# Reading a nanobody interface: which replacements suit this target?

The target is a DUF134 domain-containing protein from Archaea, and the sequence shown may be only one domain of it. The binder is a nanobody, a single antibody domain that reaches its target mainly through three loops, CDR1, CDR2 and CDR3. Both chains are numbered sequentially from their first residue.

Target sequence: MRIVENLPGSFLFGPLNVPPGRLEFLELGLGQVEALRLCDIEGLTQEEAAERLGISRRTLWTDLKEARSRVARALTEGLGIRIVSNGLEYKKE

Starting binder sequence: EVQLVESGGGLVQAGESLRLSCAASGSIGRFLFAGWYRQPPGKQREGVAAIILDRTINYAESVKGRFAISKANAKNTVYLQMNSLRPEDTAVYYCKVIQGRGEYWGQGTQVTVSS

A model of the two together, with the target as the first chain:
Amino acid sequence: MRIVENLPGSFLFGPLNVPPGRLEFLELGLGQVEALRLCDIEGLTQEEAAERLGISRRTLWTDLKEARSRVARALTEGLGIRIVSNGLEYKKE
Amino acid sequence: EVQLVESGGGLVQAGESLRLSCAASGSIGRFLFAGWYRQPPGKQREGVAAIILDRTINYAESVKGRFAISKANAKNTVYLQMNSLRPEDTAVYYCKVIQGRGEYWGQGTQVTVSS
């Protein structure tokens, strides 16, 4: 499926001194962003955050680990971060 | 397993309003994404409006100022208020939600706007 009109819903973060067309982006999913917020900002345990999100604790742990790693990489390597909303994308049928 | 049922579609005259509803059942956590898409006749499905992380509301440019998305958390229901409808808004409208790692779509509801 090809997207004819994109729904605005992605957030882009990155160094302000680099034009967006020159940035390489790492992706974060919505679940990963929310895992960071629940655990690292609101201080929930992983079990509490997993229950809130309707996922297993194991899935929460994986999402959190990947999210933390990607944020750290983006900051230390000067990369952008794209938060993806799972909008309509090109898909083969 | 989230199941979505859209309702509220129908035939209306240009300039009139409709409100679409999307009732979710089987939800066991909060929605990370709740949104509406539409597929006009003979065209590809396109995004209309979304609530993201319960914080950000986005609209397609063609509907800004006319459509409003909202959500009633106690009812697990997502709404799309469509005002000042135009013939080009004619489409099958689909609800989409994301919960956990799952992406769920409704079956669609037809909206037809005549001159």
């Amino acid at each position: 499926m090809r997207i004819v009109e994109n729904l605005p819903g992605s957030f882009l973060f990155g160094p302000l001194n680099v034009p967006p067309g020159r940035l390489e982006f790492l992706e974060l999913g919505l679940g990963q962003v929310e895992a960071l917020r629940l655990c690292d900002i609101e201080g929930l345990t992983q079990e509490e955050a997993a229950e809130r999100l309707g996922i297993s604790r194991r899935t929460l742990w994986t999402d959190l680990k990947e999210a933390r790693s990607r944020v750290a990489r983006a900051l230390t390597e000067g990369l952008g971060i794209r938060i993806v909303s799972n909008g309509l994308e090109y898909k083969k049928e | 397993e989230v199941q979505l049922v859209e309702s509220g579609g129908g035939l209306v005259q240009a300039g009139e309003s409709l409100r679409l509803s999307c009732a979710a059942s089987g939800s066991i956590g909060r929605f990370l994404f709740a949104g509406w898409y539409r597929q006009p006749p003979g065209k590809q499905r396109e995004g209309v409006a979304a609530i993201i992380l319960d914080r950000t509301i986005n609209y397609a440019e063609s509907v800004k100022g006319r459509f409003a998305i909202s959500k009633a958390n106690a009812k697990n229901t997502v709404y799309l208020q469509m005002n000042s409808l135009r013939p080009e808004d004619t489409a099958v409208y689909y609800c989409k939600v994301i919960q956990g790692r799952g992406e769920y779509w409704g079956q669609g509801t037809q909206v037809t706007v005549s001159s």

No laboratory measurements stand behind this guide: the structures and the binding outcomes are all computed predictions.

In the starting model, the binder's CDR1 and CDR2 lie over a target helix that carries Leu30, Val33, Glu34 and Arg37. Binder Leu32, Phe33, Ile52 and Leu53 give this area a greasy contact, while binder Arg30 and Arg55 both form salt bridges with target Glu34. Elsewhere in CDR2, Thr56 touches target Phe11 and Asn58 hydrogen-bonds to the backbone of target Pro8. In CDR3, Ile98 meets target Ser85 and Arg101 pairs with target Asp63.

Each mutant below is compared with the parent sequence, meaning the best design so far. Try to answer each question before reading on.

## 1. p.Phe33Leu and p.Ile52Leu

Could you say whether p.Phe33Leu in CDR1, made together with p.Ile52Leu in CDR2, is a favourable change for binding the target?

Result: No, unfavourable; binding is predicted to be far worse, and the parent sequence stays as it is. In the parent, Phe33 touches target Leu30 and Ser85, and Ile52 touches target Gly9 and Leu30. The mutant has no reliable modelled placement, so its new contacts cannot be read. Both replacements keep a greasy side chain, and the contacts do not explain so large a loss.

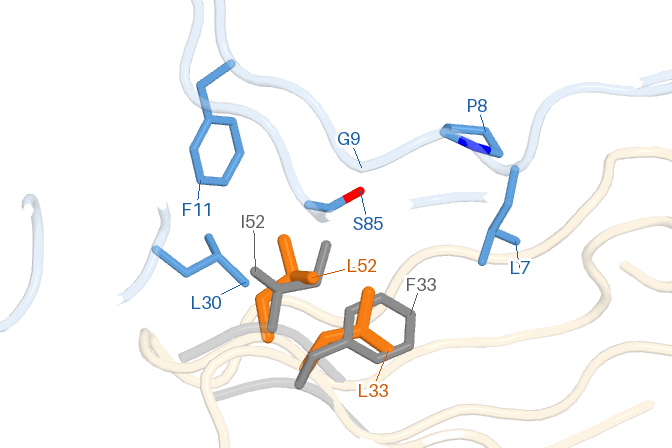
Close-up of p.Phe33Leu and p.Ile52Leu laid onto the earlier design's pose, with the old side chains gray, the new ones orange and target residues including Leu30, Gly9 and Ser85 blue. Each close-up shows one of several predicted models, with close polar atoms joined by dashes; the discussion ignores those that don't recur across predictions.

## 2. p.Ile28Tyr and p.Phe33Ser

Does the binder bind the target better with p.Ile28Tyr and p.Phe33Ser, both in CDR1?

Result: No, worse, according to the prediction; neither replacement is kept. Parent Ile28 rests on target Gly54, and Phe33 reaches target Leu30 and Ser85. The mutant's placement is uncertain. One plausible reason for the loss is that serine is too small and polar to replace phenylalanine's greasy surface beside Leu30, though Ile28 changes at the same time.

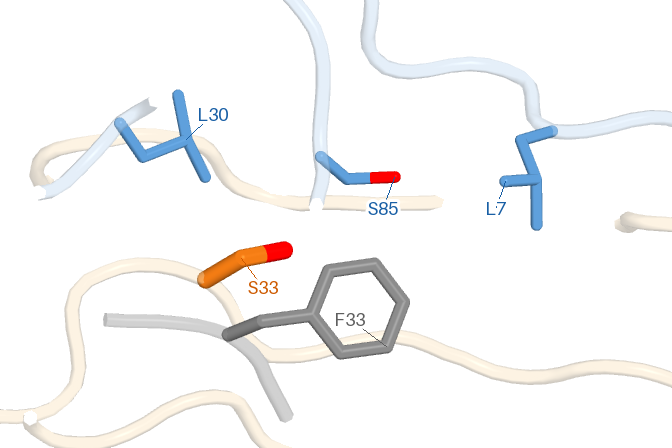
Close-up of p.Phe33Ser with target residues Leu7, Leu30 and Ser85.

## 3. p.Ile52Leu and p.Ile98His

Would p.Ile52Leu in CDR2, combined with p.Ile98His in CDR3, tighten or loosen the grip on the target?

Result: Loosen it, and by a large margin, in the prediction; the parent sequence is unchanged. Ile52 starts against target Gly9 and Leu30, and Ile98 against target Ser85. Again the model gives no trustworthy position for the mutant. Histidine is more polar than isoleucine, which may cost some greasy contact, but the pair cannot be separated.

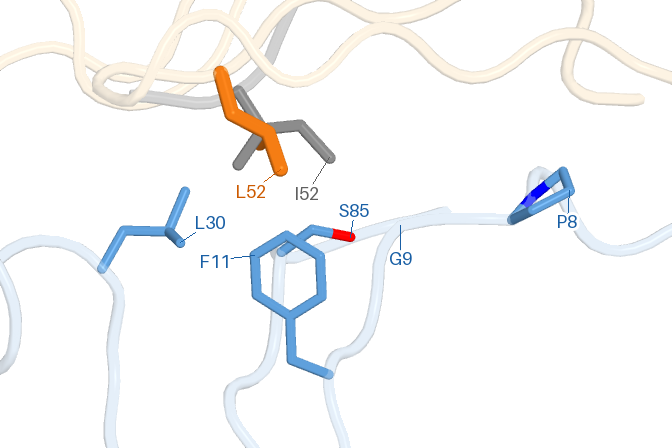
Close-up of p.Ile52Leu laid onto the earlier design's pose, with target residues Pro8, Gly9, Phe11, Leu30 and Ser85.

## 4. p.Arg30Ile and p.Thr56Ile

True or false: p.Arg30Ile in CDR1 and p.Thr56Ile in CDR2 together strengthen binding to the target.

Result: True, binding is predicted to improve, and both replacements join the parent sequence. Arg30 has a salt bridge with target Glu34 but also sits near the like charge of target Arg37. Ile30 gives up the salt bridge, yet still lies against Glu34 and Leu53 and keeps its backbone hydrogen bond with target Arg52. Ile56 stays on target Phe11, as Thr56 did. Relief from the repulsion at Arg37 may help, with Arg55 still available to pair with Glu34.

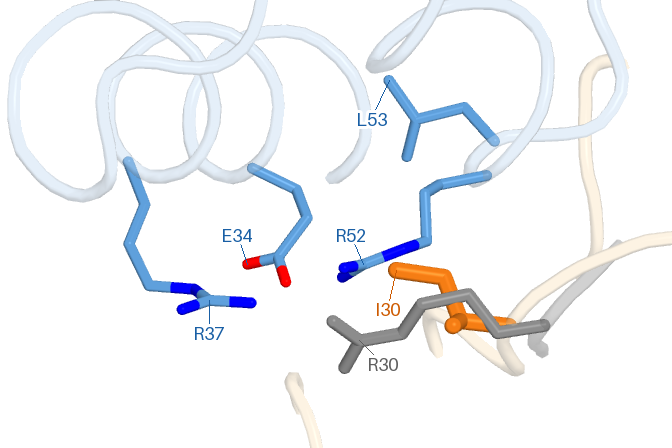
Close-up of p.Arg30Ile with target residues Glu34, Arg37, Arg52 and Leu53.

## 5. p.Leu53Asp and p.Arg55Tyr

Is the CDR2 pair p.Leu53Asp and p.Arg55Tyr a favourable change for binding the target?

Result: No, unfavourable, with a large predicted loss; the parent sequence carries on without them. Parent Leu53 covers target Leu30 and Val33, while Arg55 holds a salt bridge with target Glu34. No dependable placement emerges for the mutant. The likely problem is charge: aspartate brings a negative charge close to Glu34 just as the positive partner, Arg55, is removed.

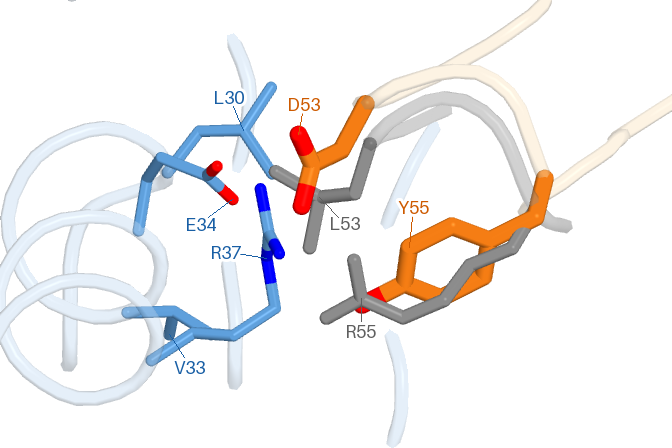
Close-up of p.Leu53Asp and p.Arg55Tyr with target residues Leu30, Val33, Glu34 and Arg37.

## 6. p.Ile30Trp and p.Arg101Gln

Does the binder bind the target better with p.Ile30Trp in CDR1 and p.Arg101Gln in CDR3?

Result: No, far worse in the prediction, so Ile30 and Arg101 remain. Trp30 only grazes target Glu34, Arg37 and Arg52, and the backbone hydrogen bond with Arg52 disappears. Gln101 makes only slight contact with target Ile55, Thr59 and Tyr90, where Arg101 had a salt bridge with target Asp63. Glutamine is uncharged and cannot restore that salt bridge, which probably contributes.

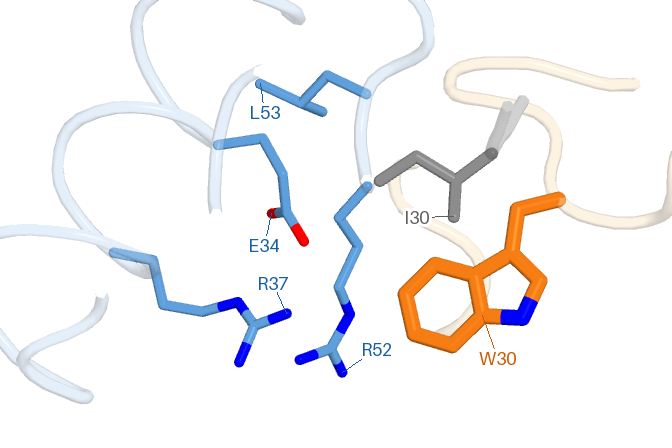
Close-up of p.Ile30Trp with target residues Glu34, Arg37, Arg52 and Leu53.

## 7. p.Asn58Ser and p.Lys96His

Would p.Asn58Ser in CDR2 and p.Lys96His in CDR3 tighten or loosen the grip on the target?

Result: Neither, likely; predicted binding is about the same, and the parent sequence is retained. Both Asn58 and Ser58 make only light contact with target Leu7 and Pro8. Lys96 loses its hydrogen bond to the backbone of target Asn86, and His96 finds no steady replacement. Binder Trp105 meanwhile gains contact with target Ile3, which may offset part of the loss.

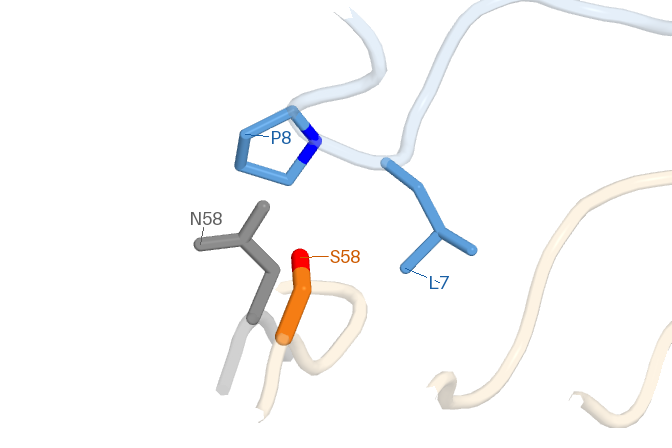
Close-up of p.Asn58Ser with target residues Leu7 and Pro8.

## 8. p.Leu53Arg and p.Tyr59Phe

True or false: the CDR2 pair p.Leu53Arg and p.Tyr59Phe strengthens binding to the target.

Result: False; binding is predicted to get weaker, and the pair is dropped. Arg53 still covers target Leu30 and Val33 and gains a salt bridge with Glu34, but it also comes near the like charge of target Arg37. At the same time, binder Arg55 loses its own salt bridge with Glu34. The new charge seems to replace an existing attraction rather than add one. Residue 59 touches target Leu7 only lightly before and after.

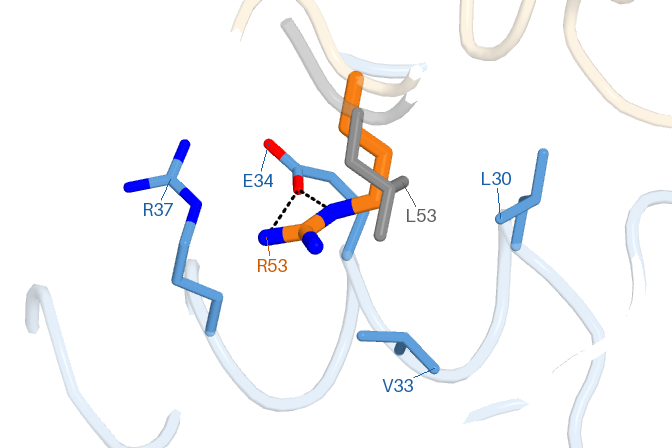
Close-up of p.Leu53Arg with target residues Leu30, Val33, Glu34 and Arg37.

## 9. p.Leu32Ser and p.Arg101Gln

Could p.Leu32Ser in CDR1 with p.Arg101Gln in CDR3 be a favourable change for binding the target?

Result: No, unfavourable; the predicted loss is large, and the parent sequence is untouched. Leu32 lies against target Leu30, Gly31 and Glu34, while Arg101 contacts Thr59 and pairs with Asp63. The mutant's position cannot be modelled with confidence. Small, polar serine offers Leu30 much less greasy surface, a probable cost alongside the missing charge at 101.

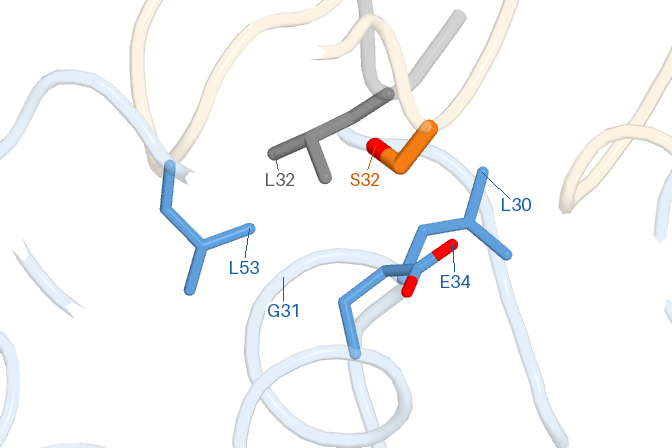
Close-up of p.Leu32Ser with target residues Leu30, Gly31, Glu34 and Leu53.

## 10. p.Gly29Glu, p.Ala50Lys and p.Tyr59Asn

Does the binder bind the target better with p.Gly29Glu in CDR1 and p.Ala50Lys and p.Tyr59Asn in CDR2?

Result: No, far worse by prediction; all three are set aside. In the parent, Gly29 lightly touches target Arg52, and Ala50 and Tyr59 lightly touch target Leu7. The mutant has no clear modelled placement. Lysine's charge is a poor match for greasy Leu7, which may matter, but these slight starting contacts do not account for the size of the loss.

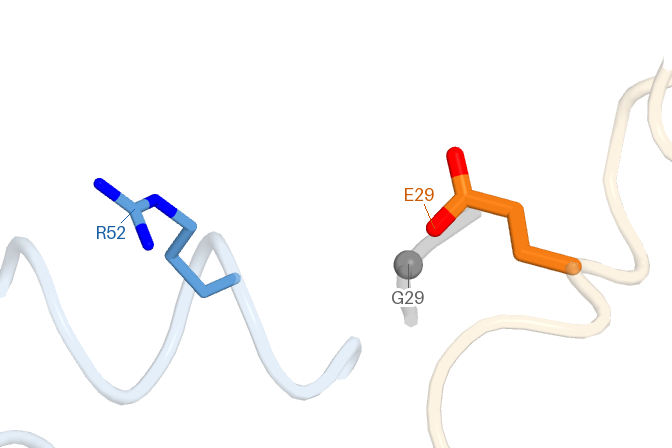
Close-up of p.Gly29Glu laid onto the earlier design's pose, with target residue Arg52.

## 11. p.Ile56Met and p.Gly100Pro

Would p.Ile56Met in CDR2 and p.Gly100Pro in CDR3 tighten or loosen the grip on the target?

Result: Loosen it, the prediction says, and the parent sequence stands. Met56 remains on target Phe11, much as Ile56 does. Pro100 lies against target Leu53 but loses Gly100's backbone hydrogen bond with it. The whole binder also shifts, and Ile30 loses its backbone hydrogen bond with target Arg52. Proline's stiff ring may suit this loop poorly.

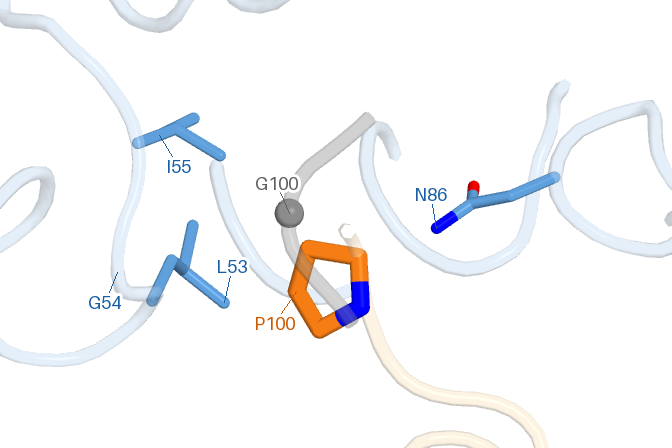
Close-up of p.Gly100Pro with target residues Leu53, Gly54, Ile55 and Asn86.

## 12. p.Gly29Ile, p.Phe33Leu and p.Asn58Thr

True or false: p.Gly29Ile and p.Phe33Leu in CDR1, with p.Asn58Thr in CDR2, strengthen binding to the target.

Result: False; predicted binding gets weaker, and none of the three is adopted. Ile29 gains contact with target Gly54, but neighbouring Ile28 loses its own contact there. Residue 33 moves from target Leu88 to Leu30, and Thr58 merely brushes Gly9. Lys96 also loses its hydrogen bond to the backbone of Asn86. The new greasy contact at 29 appears to substitute for an old one, leaving little net gain.

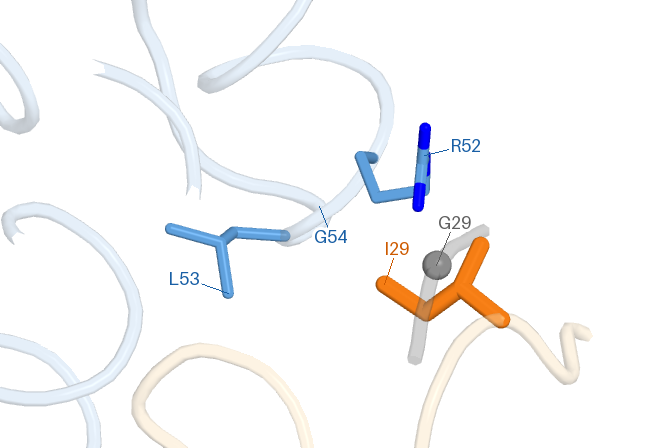
Close-up of p.Gly29Ile with target residues Arg52, Leu53 and Gly54.

## 13. p.Gly29Tyr and p.Gly100Arg

Is p.Gly29Tyr in CDR1, paired with p.Gly100Arg in CDR3, a favourable change for binding the target?

Result: Yes, favourable according to the prediction, and both enter the parent sequence. Tyr29 spreads over target Arg52, Leu53 and Gly54, where Gly29 barely reached Arg52. Arg100 lies on target Ile55 and forms a salt bridge with Asp63, replacing Gly100's backbone hydrogen bond with Leu53. Arg101 now hydrogen-bonds to the backbone of Gly54. Opposite charges at Arg100 and Asp63 offer a likely reason, though Tyr29 arrives in the same step.

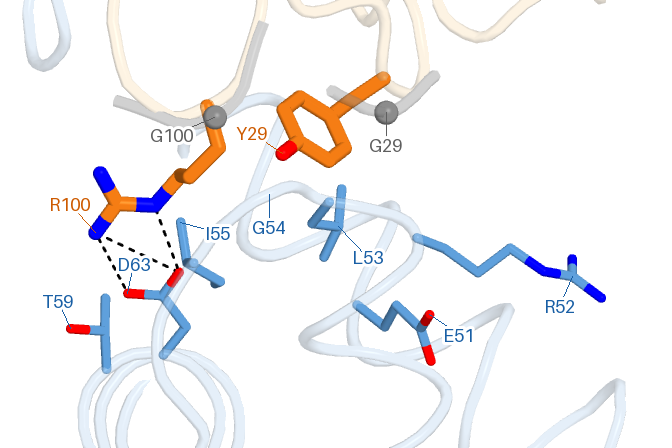
Close-up of p.Gly29Tyr and p.Gly100Arg with target residues including Arg52, Leu53, Gly54, Ile55 and Asp63.

## 14. p.Tyr29Gly, p.Phe33Leu and p.Arg100Gly

Does the binder bind the target better with p.Tyr29Gly and p.Phe33Leu in CDR1 and p.Arg100Gly in CDR3?

Result: No, far worse, as predicted; Tyr29, Phe33 and Arg100 stay. Gly29 keeps only a faint touch on target Arg52 and Gly54, and Gly100 loses the salt bridge with Asp63. Leu33 does gain contact with target Leu30, and Arg101 with Thr59. Glycine has no side chain with which to replace either lost contact, a probable source of the drop.

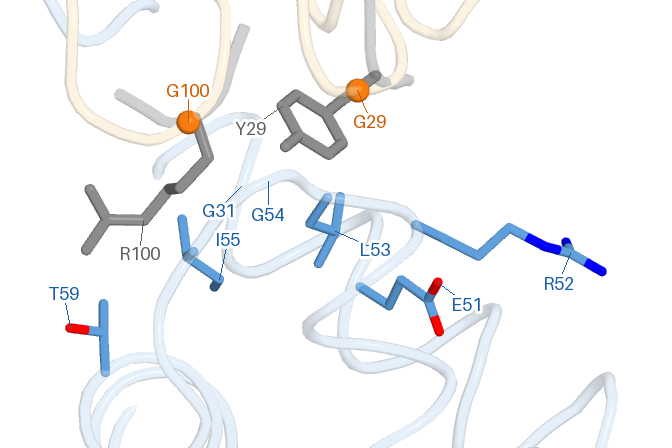
Close-up of p.Tyr29Gly and p.Arg100Gly with target residues including Arg52, Leu53, Gly54 and Ile55.

## 15. p.Ala50Leu, p.Ile56Trp and p.Asn58Ile

Would the CDR2 trio p.Ala50Leu, p.Ile56Trp and p.Asn58Ile tighten or loosen the grip on the target?

Result: Tighten it, in the prediction; all three become part of the parent sequence. Leu50 now lies firmly against target Leu7. Trp56 covers Phe13 as well as Phe11, which Ile56 already touched. Ile58 gives up Asn58's hydrogen bond to the backbone of Pro8 but contacts both Pro8 and Phe11. Larger greasy side chains plausibly suit this greasy patch, though the three are not tested separately.

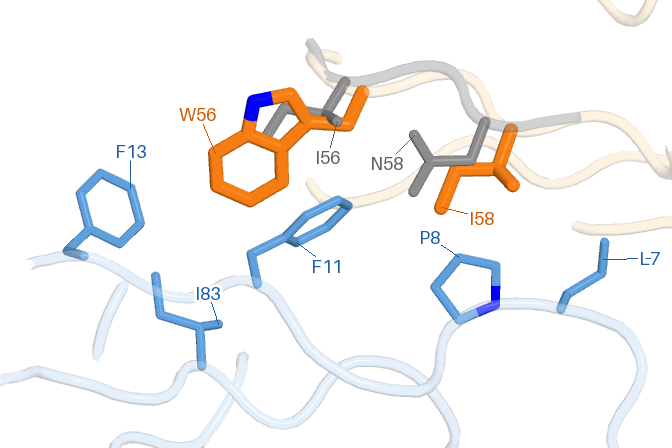
Close-up of p.Ile56Trp and p.Asn58Ile with target residues Leu7, Pro8, Phe11, Phe13 and Ile83.

## 16. p.Tyr29Gly and p.Trp56Asp

True or false: p.Tyr29Gly in CDR1 and p.Trp56Asp in CDR2 strengthen binding to the target.

Result: False; binding is predicted to become far weaker, so Tyr29 and Trp56 are retained. Gly29 only skims Arg52, Leu53 and Gly54. Asp56 still touches Phe11 but loses Phe13. The binder shifts, and its Tyr37 and Arg45 lose contact with target Ile3 and Met1. A small, charged aspartate is probably a poor partner for two phenylalanines.

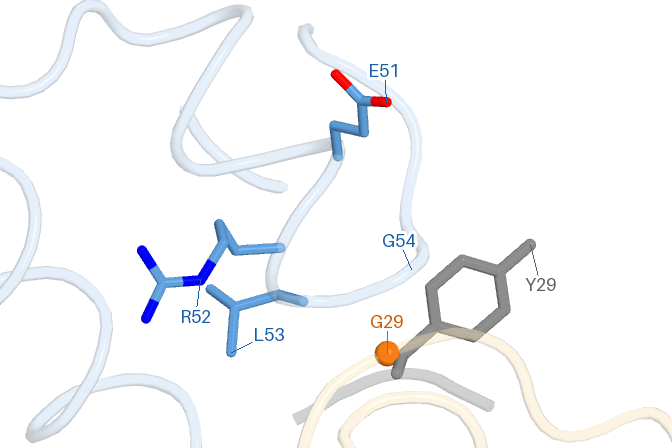
Close-up of p.Tyr29Gly with target residues Glu51, Arg52, Leu53 and Gly54.

## 17. p.Tyr29Gly and p.Arg100Gly

Could p.Tyr29Gly in CDR1 with p.Arg100Gly in CDR3 be a favourable change for binding the target?

Result: No, unfavourable; binding is predicted to be worse, and the parent sequence holds. Gly29 retains just a slight touch on Arg52. Gly100 regains a backbone hydrogen bond with Leu53 but loses Ile55 and the salt bridge with Asp63. Binder Glu103 also loses contact with target Leu88. The missing side chains likely matter, and the result supports Tyr29 and Arg100 as a pair without ranking them.

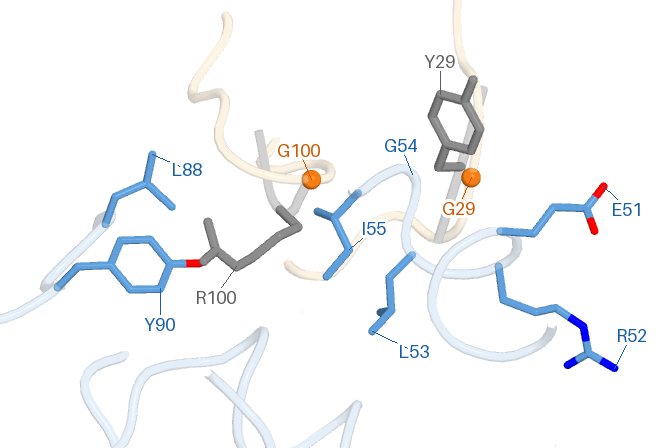
Close-up of p.Tyr29Gly and p.Arg100Gly with target residues including Arg52, Leu53, Gly54, Ile55 and Tyr90.

## 18. p.Ile30Gln and p.Arg101Phe

Does the binder bind the target better with p.Ile30Gln in CDR1 and p.Arg101Phe in CDR3?

Result: No, worse in the prediction, and neither replacement is taken up. Gln30 gains a hydrogen bond to target Glu34 and keeps the backbone hydrogen bond with Arg52, but loses contact with Leu38. Phe101 only lightly touches Gly54 and Ile55, which Arg101 covers more fully. Polar glutamine may be less at ease than isoleucine beside Leu38 and Leu53.

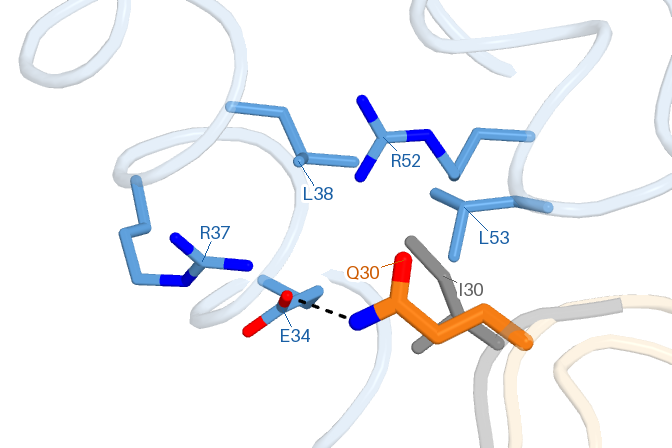
Close-up of p.Ile30Gln with target residues Glu34, Arg37, Leu38, Arg52 and Leu53.

## The best design

The best design is the parent sequence as it stands after the CDR2 trio of mutant 15. Relative to the start it carries p.Gly29Tyr, p.Arg30Ile, p.Ala50Leu, p.Thr56Trp, p.Asn58Ile and p.Gly100Arg, and it is predicted to bind far better.

Final binder sequence: EVQLVESGGGLVQAGESLRLSCAASGSIYIFLFAGWYRQPPGKQREGVALIILDRWIIYAESVKGRFAISKANAKNTVYLQMNSLRPEDTAVYYCKVIQRRGEYWGQGTQVTVSS

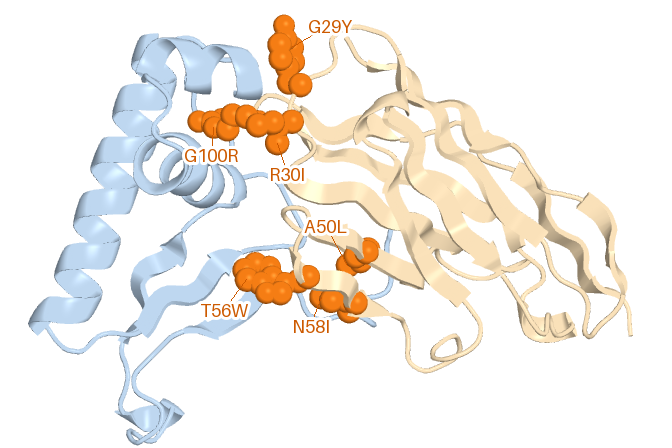
The whole final complex, with the target pale blue, the binder pale orange and the side chains that differ from the start shown as orange spheres.

## What this target wants from a binder

The predictions favour a greasy centre with well-placed positive charges around it. Over the target helix, they favour leucine at binder positions 32 and 53 and isoleucine at 30. Serine at 32, aspartate or arginine at 53, and tryptophan or glutamine at 30 all appear in losing mutants. Arg55 pairs with target Glu34; its one replacement, tyrosine, fails alongside a change at 53.

Around target Leu7, Pro8, Phe11 and Phe13, the best design uses Leu50, Trp56 and Ile58. This favours large greasy side chains, tryptophan above all at 56, and warns against charge: lysine at 50 and aspartate at 56 both occur in mutants with large losses.

Near target Arg52 to Ile55 and Asp63, the predictions favour Tyr29 and Arg100 together. Removing both is unfavourable, but their separate shares remain unknown. Arginine also looks preferable at 101, where glutamine and phenylalanine appear only in losing mutants.

Phe33, Ile52 and Ile98 are best left alone, since every mutant that changes them loses, even when the new residue is also greasy. These lessons keep one doubt: every mutant changes at least two positions, so no single replacement is proven responsible.